Biochemist: The target is serine acetyltransferase from Bacteroides caccae, with this sequence: MKLNIDIPLNVCGYGLRIRHLSGGGGILLNARKIGNYCSFNSGVLLGNKDDNSKKPILGERVSFGPSAKAFGDIVIEDDVFVAPGAIVTKSVSKSQIVGGIPAKLLKNK

The starting minibinder is: SNAAKEKLNPNMTKEDMQDVIDALKIMIRMVKNAIKKAVRVDKIEQLRIIKNELKQLLKQAKDAKKKKKEAEALLKEATALEKEAEALQ

Here is the predicted structure of the unmutated complex.
């Protein structure tokens, strides 16, 4: 199985998990920082707003469900889960579960 | 077939709608640039699928914004007519 994953050098901590992509789409992880133990499913997109300086910053143990996306100069704090198909356009506080387009709080962990 | 899981929030504000529209436009540009750089056929195909999904969602967001604007204009007109009717009593 071929994993089409684009990640800038030196932005991701250890323990990165890419979930099995049996129906696999490409993954673009254009972030400023990705903490340790983060998990990404197929179709996930992290993107900058304008230039390379306005990219998402992800904390530790952040998990993105299938086709979830985050965009812009935002911080997604530790232990956040981004539900399948969500588009995150604003920063997300520690230990929240967010979903929808635009993503909103679904519940706290 | 069932991309309905990528649904717009029905209660989002006009500012939220614009934020989503802006994000989608930039994400589509980002994916288009990645397609231009890609060499592998399977990578290009995966990226084209993502691009098409984003374009469909952008269309939905623009349509939702337009419908919300039209509904607000109709409500404003109806409210004005109600005030005129009350003034004639």
């Amino acid at each position: 199985m071929k994993l089409n994953i684009d990640i800038p050098l030196n932005v991701c901590g250890y323990g990165l998990r890419i979930r099995h992509l049996s129906g696999g789409g490409g993954i673009l992880l254009n972030a400023r920082k990705i903490g340790n133990y983060c998990s990404f499913n197929s179709g996930v997109l992290l993107g900058n707003k304008d230039d390379n300086s306005k990219k998402p910053i992800l904390g530790e143990r952040v998990s993105f469900g299938p086709s979830a996306k985050a965009f812009g100069d935002i911080v997604i704090e530790d232990d956040v889960f981004v539900a399948p198909g969500a588009i995150v356009t604003k920063s997300v506080s520690k230990s929240q579960i967010v979903g929808g387009i635009p993503a909103k709080l679904l519940k706290n962990k | 077939s069932n991309a309905a899981k990528e649904k717009l929030n029905p209660n989002m504000t006009k500012e939220d709608m614009q934020d989503v529209i802006d994000a989608l436009k930039i994400m589509i540009r980002m994916v288009k640039n990645a397609i231009k750089k890609a060499v592998r056929v399977d990578k290009i195909e995966q990226l084209r699928i993502i691009k098409n999904e984003l374009k469909q969602l952008l269309k939905q967001a623009k349509d939702a914004k337009k419908k919300k604007k039209e509904a607000e204009a109709l409500l404003k007109e109806a409210t004005a007519l109600e005030k005129e009717a009350e003034a004639l009593q």

Structural biologist: All the structures and effects on binding here come from a model's predictions, not from measurements.

Biochemist: What does tyrosine in place of the binder's Met27 do?

Structural biologist: Computed binding goes down sharply. Met27 lies against the target's Leu45, Lys69 and Phe71, whereas the variant cannot be placed reliably. A bulky, rigid ring probably fits badly where flexible methionine sits.

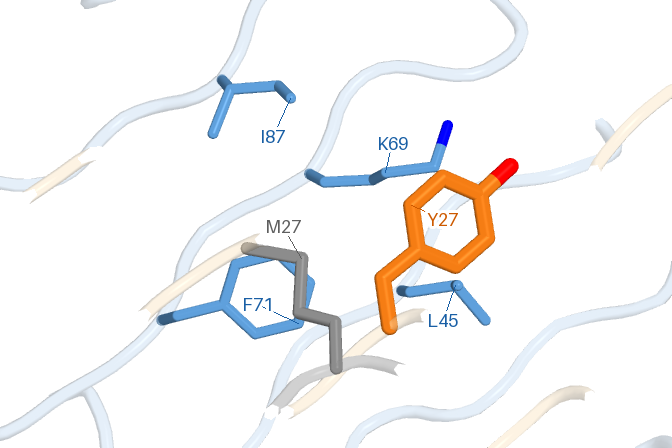
Tyrosine in place of Met27 near target Leu45, Lys69 and Phe71, with the old side chain gray, the new one orange and target residues blue. The close-ups each come from a single predicted structure, whose polar contacts are dashed; some don't hold up in repeat predictions, and the text doesn't count them.

Biochemist: And proline in place of Glu6?

Structural biologist: It ranks about the same, so the starting design stays. Glu6 rests against target Gly85 and Ile101, which proline only grazes, suggesting that this packing matters little here.

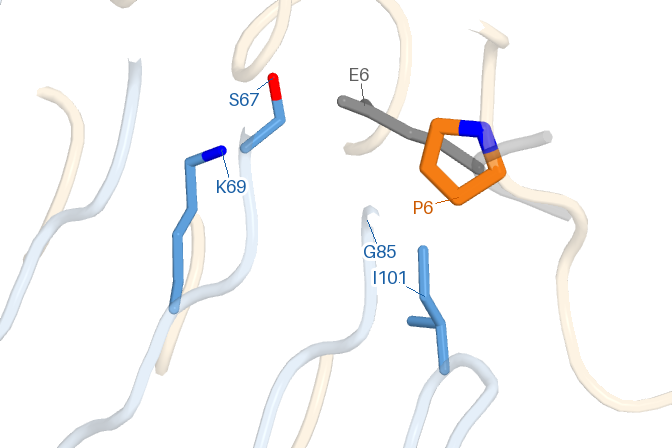
Proline in place of Glu6, near target Gly85 and Ile101.

Biochemist: What about glycine in place of Ala4, glutamate in place of Lys7 and aspartate in place of Ala64?

Structural biologist: That ranks better and becomes the best design so far. The new residues hardly touch the target, but the binder shifts. Its Asn9 gains packing and a hydrogen bond with target Ile101, and its Glu15 forms a salt bridge with target Lys90, while some packing elsewhere is lost. No single substitution can be credited.

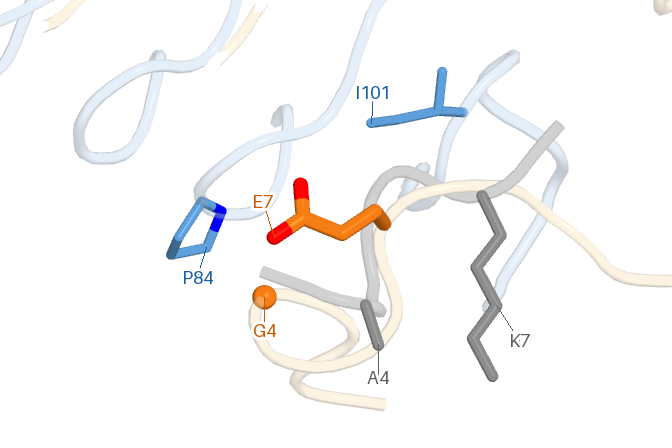
Glycine in place of Ala4 and glutamate in place of Lys7 near target Pro84 and Ile101, with the old binder laid onto the new pose.

Biochemist: On that design, asparagine in place of Asp19, asparagine in place of Arg29 and aspartate in place of Glu53?

Structural biologist: They are predicted to impair binding severely, leaving no dependable pose. Asp19 pairs with target Lys90, Arg29 hydrogen-bonds to target Asn48, and Glu53 leans on target Ile101. Lost charge and shorter reach could both contribute.

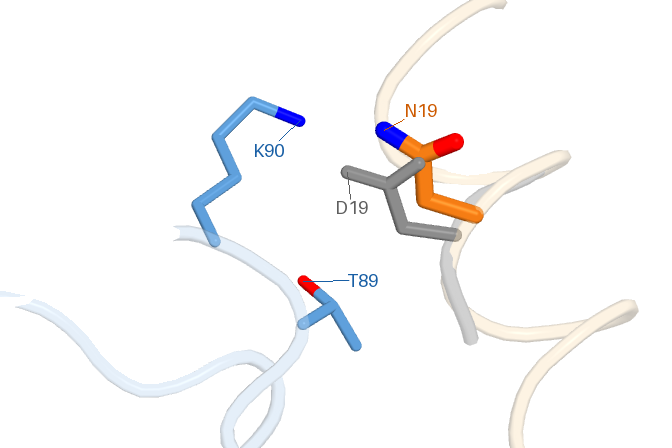
Asparagine in place of Asp19, overlaid on the earlier pose near target Thr89 and Lys90.

Biochemist: Threonine in place of Ser1, glutamine in place of Arg29 and isoleucine in place of Val39?

Structural biologist: This variant ranks worse. Glutamine loses arginine's hydrogen bonds to target Asn48, a plausible cause, since binder positions 1 and 39 make only glancing contact at most.

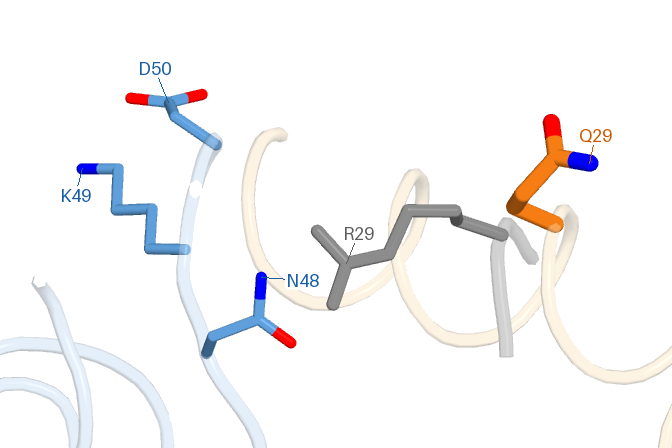
Glutamine in place of Arg29, near target Asn48, Lys49 and Asp50.

Biochemist: How about aspartate in place of Gly4, lysine in place of Glu7 and alanine in place of Glu45?

Structural biologist: They are predicted to be harmless, but bring no gain and are not kept. None of these positions engages the target closely, and new packing by binder Lys5 and Asn9 makes no evident difference.

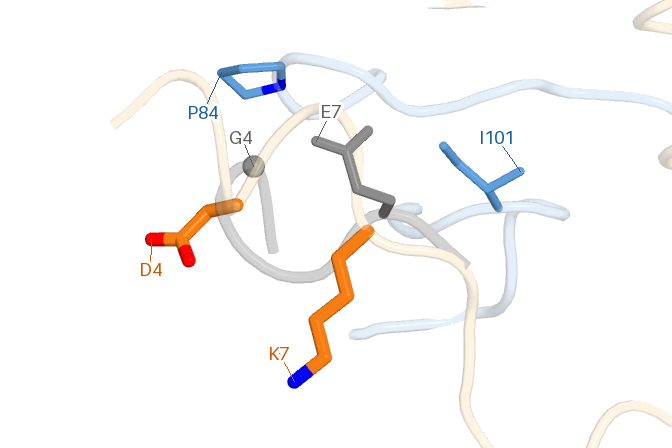
Lysine in place of Glu7 and aspartate in place of Gly4, near target Pro84 and Ile101.

Biochemist: Serine in place of Asp16, alanine in place of Val20 and glutamate in place of Asp22?

Structural biologist: These are expected to hurt badly, and the binder's placement becomes uncertain. Its Asp16 and Asp22 form salt bridges with target Lys104 and Lys49 respectively, and its Val20 covers target Ile101 and Pro102. Removing a charge and shrinking a hydrophobic side chain may undermine the first helix's grip.

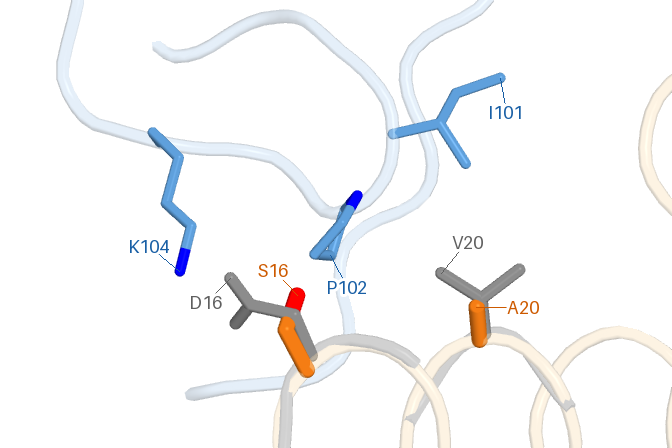
Serine in place of Asp16 and alanine in place of Val20, overlaid on the earlier pose near target Ile101, Pro102 and Lys104.

Biochemist: What happens with tyrosine in place of Val39?

Structural biologist: Computed binding goes up, and the tyrosine is carried forward. From its loop, valine only brushes target Leu28, while tyrosine lies against both Leu28 and Asp6, so the larger ring seems to bridge a gap. Binder Gln46 also gains a hydrogen bond to the backbone of target Gly43.

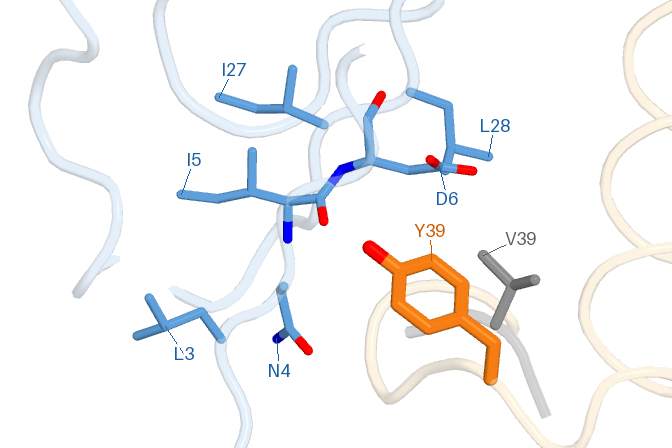
Tyrosine in place of Val39, near target Asp6 and Leu28.

Biochemist: Aspartate in place of Asn9, lysine in place of Asn33 and phenylalanine in place of Lys43?

Structural biologist: The combination ranks far worse. Asp9 keeps the backbone hydrogen bond to target Ile101 but loses asparagine's side-chain bonds. Lys33 makes no lasting contact, while Phe43 gains packing around target Gly26 and Leu28. The contacts do not single out a cause.

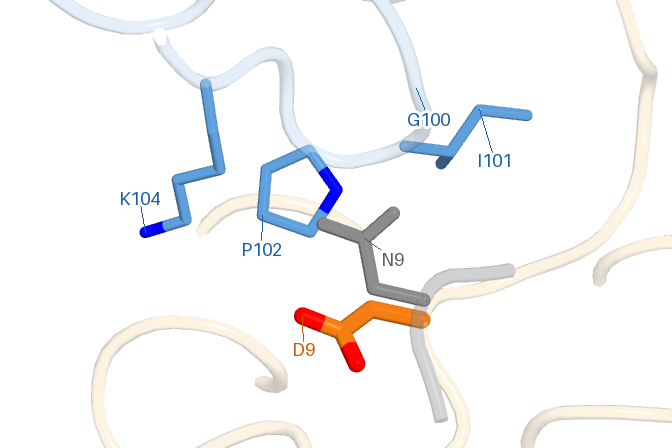
Aspartate in place of Asn9, near target Ile101 and Pro102.

Biochemist: And aspartate in place of Ile49?

Structural biologist: It is predicted to be very harmful. Ile49, in the second helix, skims target Ser67 and Lys69. Aspartate loses that touch, and nearby binder Gln46 loses its hydrogen bonds to target Gly43 and Lys69. A charged residue with poor helix propensity may unsettle this stretch.

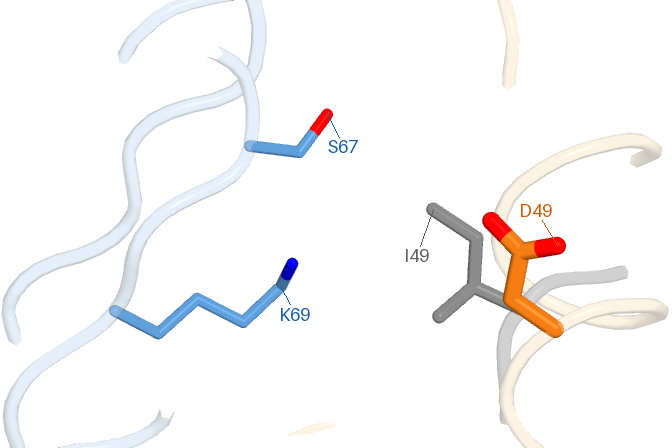
Aspartate in place of Ile49, near target Ser67 and Lys69.

Biochemist: Isoleucine in place of Asn9, asparagine in place of Val20 and tyrosine in place of Gln46?

Structural biologist: Computed binding falls steeply, with no trustworthy pose. Isoleucine cannot make Asn9's side-chain hydrogen bonds, asparagine brings polarity to the target's hydrophobic Ile101 and Pro102, and tyrosine may crowd the spot by target Leu45. Any of these could be responsible.

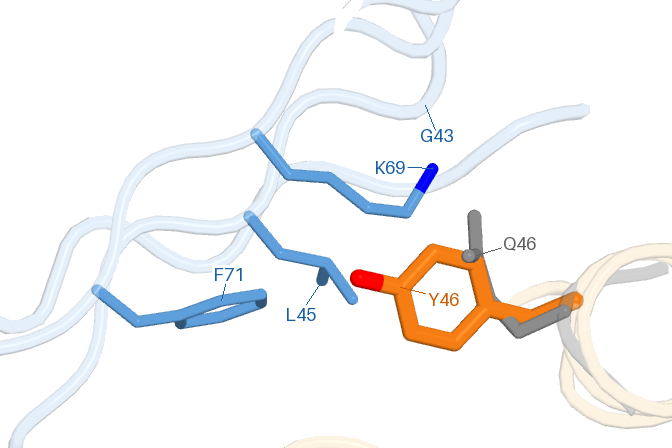
Tyrosine in place of Gln46, overlaid on the earlier pose near target Gly43, Leu45 and Lys69.

Biochemist: What does proline in place of Glu6 do in the best design so far?

Structural biologist: This time it ranks worse. Either residue only grazes target Ile101, so local contacts don't explain it. Binder Gln46 loses its bond to target Gly43, which may signal an indirect effect.

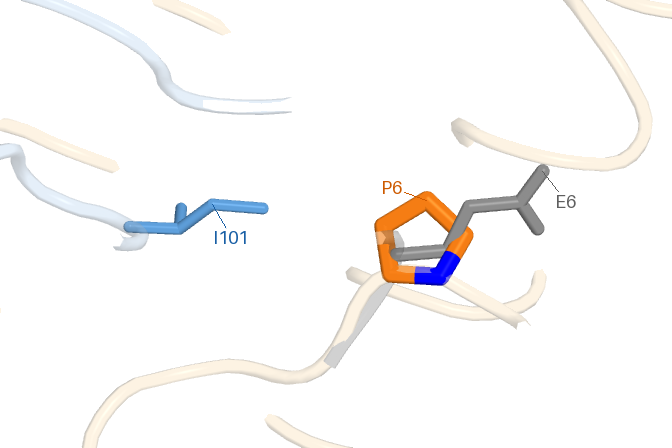
Proline in place of Glu6, near target Ile101.

Biochemist: Isoleucine in place of Leu8, leucine in place of Ala23 and glycine in place of Val41?

Structural biologist: Together they are expected to hurt greatly, and no clear pose emerges. Leu8 contacts target Ile101, Ala23 sits against target Phe71, and Val41 brushes target Asn4. Leucine may be too large beside that ring, though the loop substitutions could also matter.

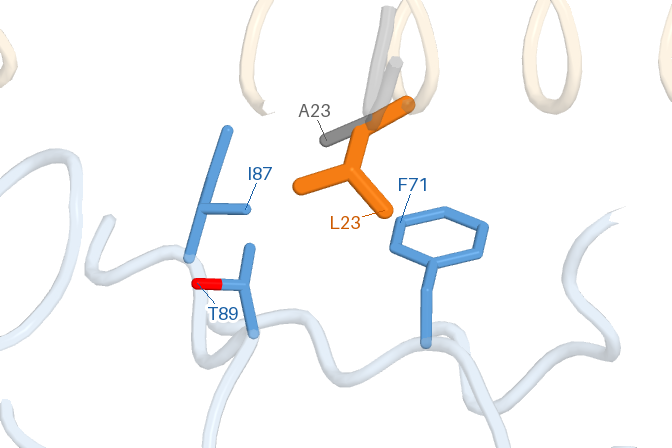
Leucine in place of Ala23, near target Phe71, Ile87 and Thr89.

Biochemist: How about alanine in place of Tyr39, glycine in place of Asp42 and lysine in place of Asp63?

Structural biologist: That ranks much worse. Alanine gives up the ring's contacts with target Asp6 and Leu28, glycine loses packing against target Gly25, and binder position 63 stays out of contact. This fits a useful role for Tyr39 without isolating it.

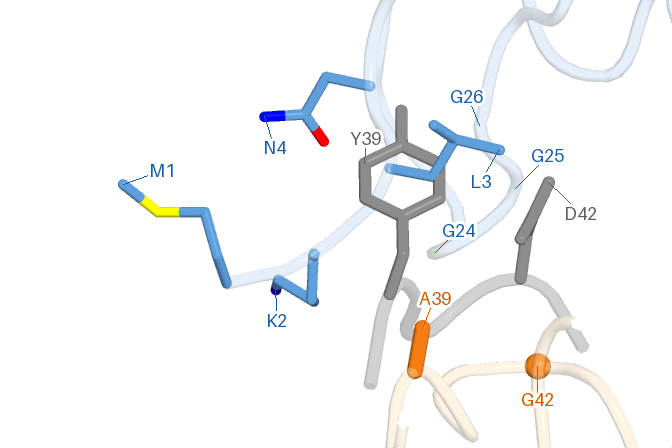
Alanine in place of Tyr39 and glycine in place of Asp42, near target Asn4, Gly24 and Gly25.

Biochemist: Alanine in place of Arg29, leucine in place of Gln46 and asparagine in place of Ile49?

Structural biologist: Predicted binding drops a long way. Ala29 and Asn49 make no stable contact. Leu46 still meets target Leu45 but cannot hydrogen-bond to target Gly43 or Lys69, so packing alone may not replace the lost polar interactions.

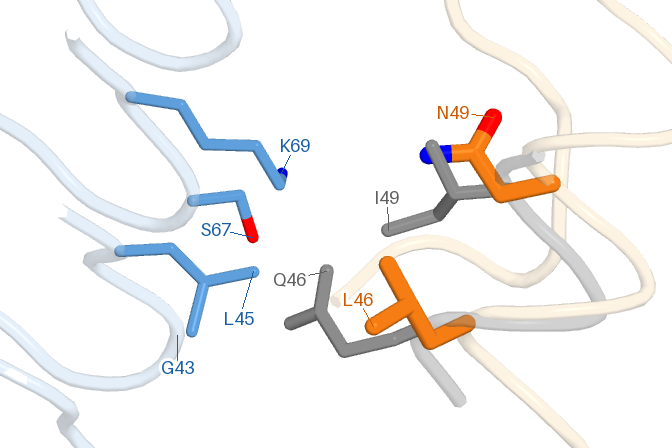
Leucine in place of Gln46 and asparagine in place of Ile49, near target Gly43, Leu45, Ser67 and Lys69.

Biochemist: Tryptophan in place of Asn9, isoleucine in place of Met12 and tyrosine in place of Gln46?

Structural biologist: This variant ranks far worse and has no convincing placement. Large rings replace hydrogen-bonding amides, and a branched residue replaces the methionine against target Pro102. Poor fit is plausible, though I can't say where.

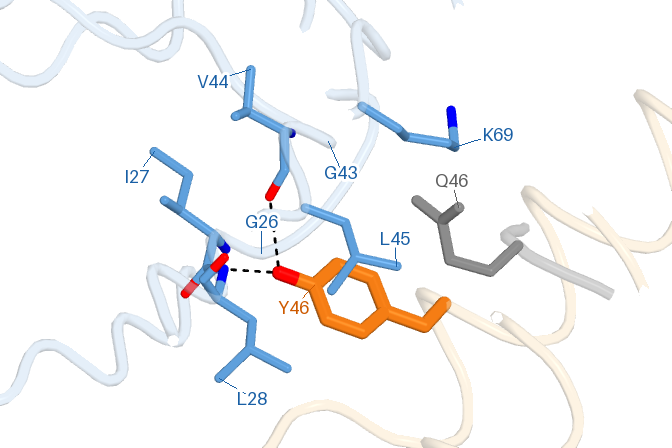
Tyrosine in place of Gln46, near target Gly43, Leu45 and Lys69.

Biochemist: Aspartate in place of Asn9, isoleucine in place of Glu53 and proline in place of Lys62?

Structural biologist: They are predicted to improve binding, and all are kept. Ile53 meets target Ile101 as glutamate does, perhaps as a better hydrophobic match, while Pro62 has no persistent contact. Asp9 retains only the backbone hydrogen bond, so asparagine's side-chain bonds appear dispensable here. Which substitution helps is unresolved.

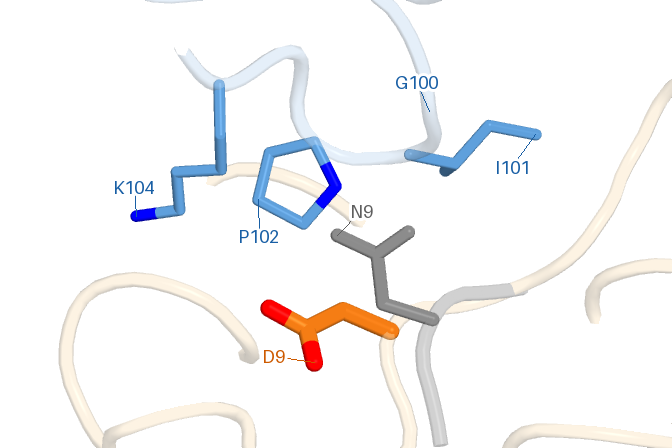
Aspartate in place of Asn9, near target Ile101, Pro102 and Lys104.

Biochemist: From there, tyrosine in place of Asp9, leucine in place of Ile26 and phenylalanine in place of Tyr39?

Structural biologist: Computed binding goes down heavily. Tyr9 keeps the backbone bond and reaches target Lys104, and Leu26 still meets target Lys49 and Phe71. However, Phe39 slips off target Leu28, and binder Arg29 loses its bonds to target Asn48. Even conservative substitutions may alter how the binder sits.

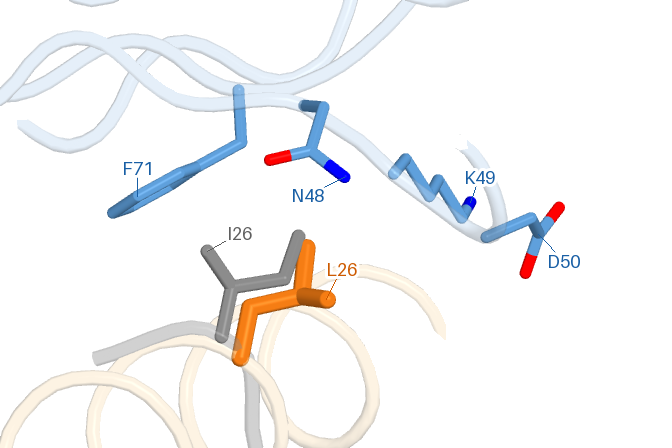
Leucine in place of Ile26, near target Asn48, Lys49 and Phe71.

Biochemist: Lysine in place of Glu6, glutamine in place of Met12 and glutamine in place of Arg29?

Structural biologist: These are predicted to be strongly harmful. Lys6 loses glutamate's hydrogen bond to target Ser67, Gln12 scarcely reaches target Pro102, and Gln29 lets go of target Asn48. The salt bridge from binder Asp22 to target Lys49 also disappears, so the damage may be cumulative.

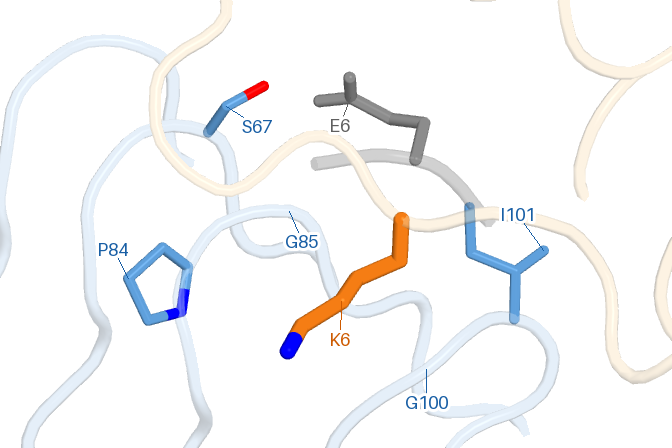
Lysine in place of Glu6, near target Ser67, Gly85 and Ile101.

Biochemist: Which design is best overall?

Structural biologist: The one carrying Gly4, Glu7, Asp9, Tyr39, Ile53, Pro62 and Asp64. It ranks far better than the start, and its interface is predicted with confidence. Its sequence is: SNAGKEELDPNMTKEDMQDVIDALKIMIRMVKNAIKKAYRVDKIEQLRIIKNILKQLLKQAPDDKKKKKEAEALLKEATALEKEAEALQ

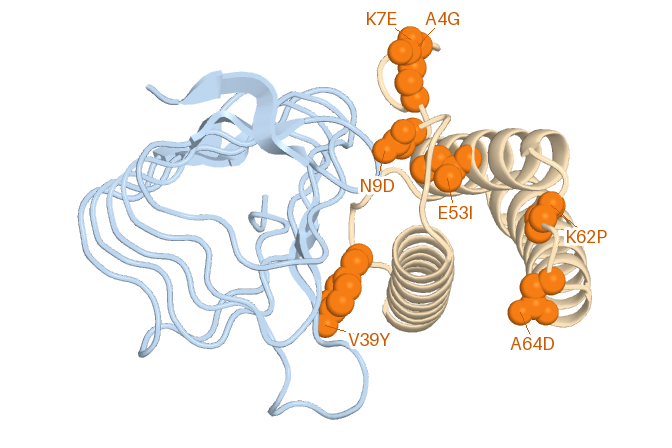
The whole final complex, with the target pale blue, the binder pale orange and side chains that differ from the start as orange spheres.

Biochemist: So what does this target want from a binder?

Structural biologist: The predictions favor closely fitted hydrophobic side chains. The binder's Leu8, Met12, Val20 and Ile53 cover target Ile101 and Pro102. Its small Ala23, Ile26 and flexible Met27 meet target Phe71, while its Met30 and Tyr39 reach target Leu28.

Around these, they favor acidic residues at binder positions 15, 16, 19 and 22, facing target Lys90, Lys104 and Lys49. Hydrogen bonds join binder Arg29 to target Asn48, binder Gln46 to target Lys69, and the backbone at binder position 9 to target Ile101.

Single substitutions argue against tyrosine at binder position 27, aspartate at 49 and proline at 6. Replacing Val20, Arg29 or Gln46, or enlarging Ala23, also looks unfavorable, although that evidence comes only from combined substitutions.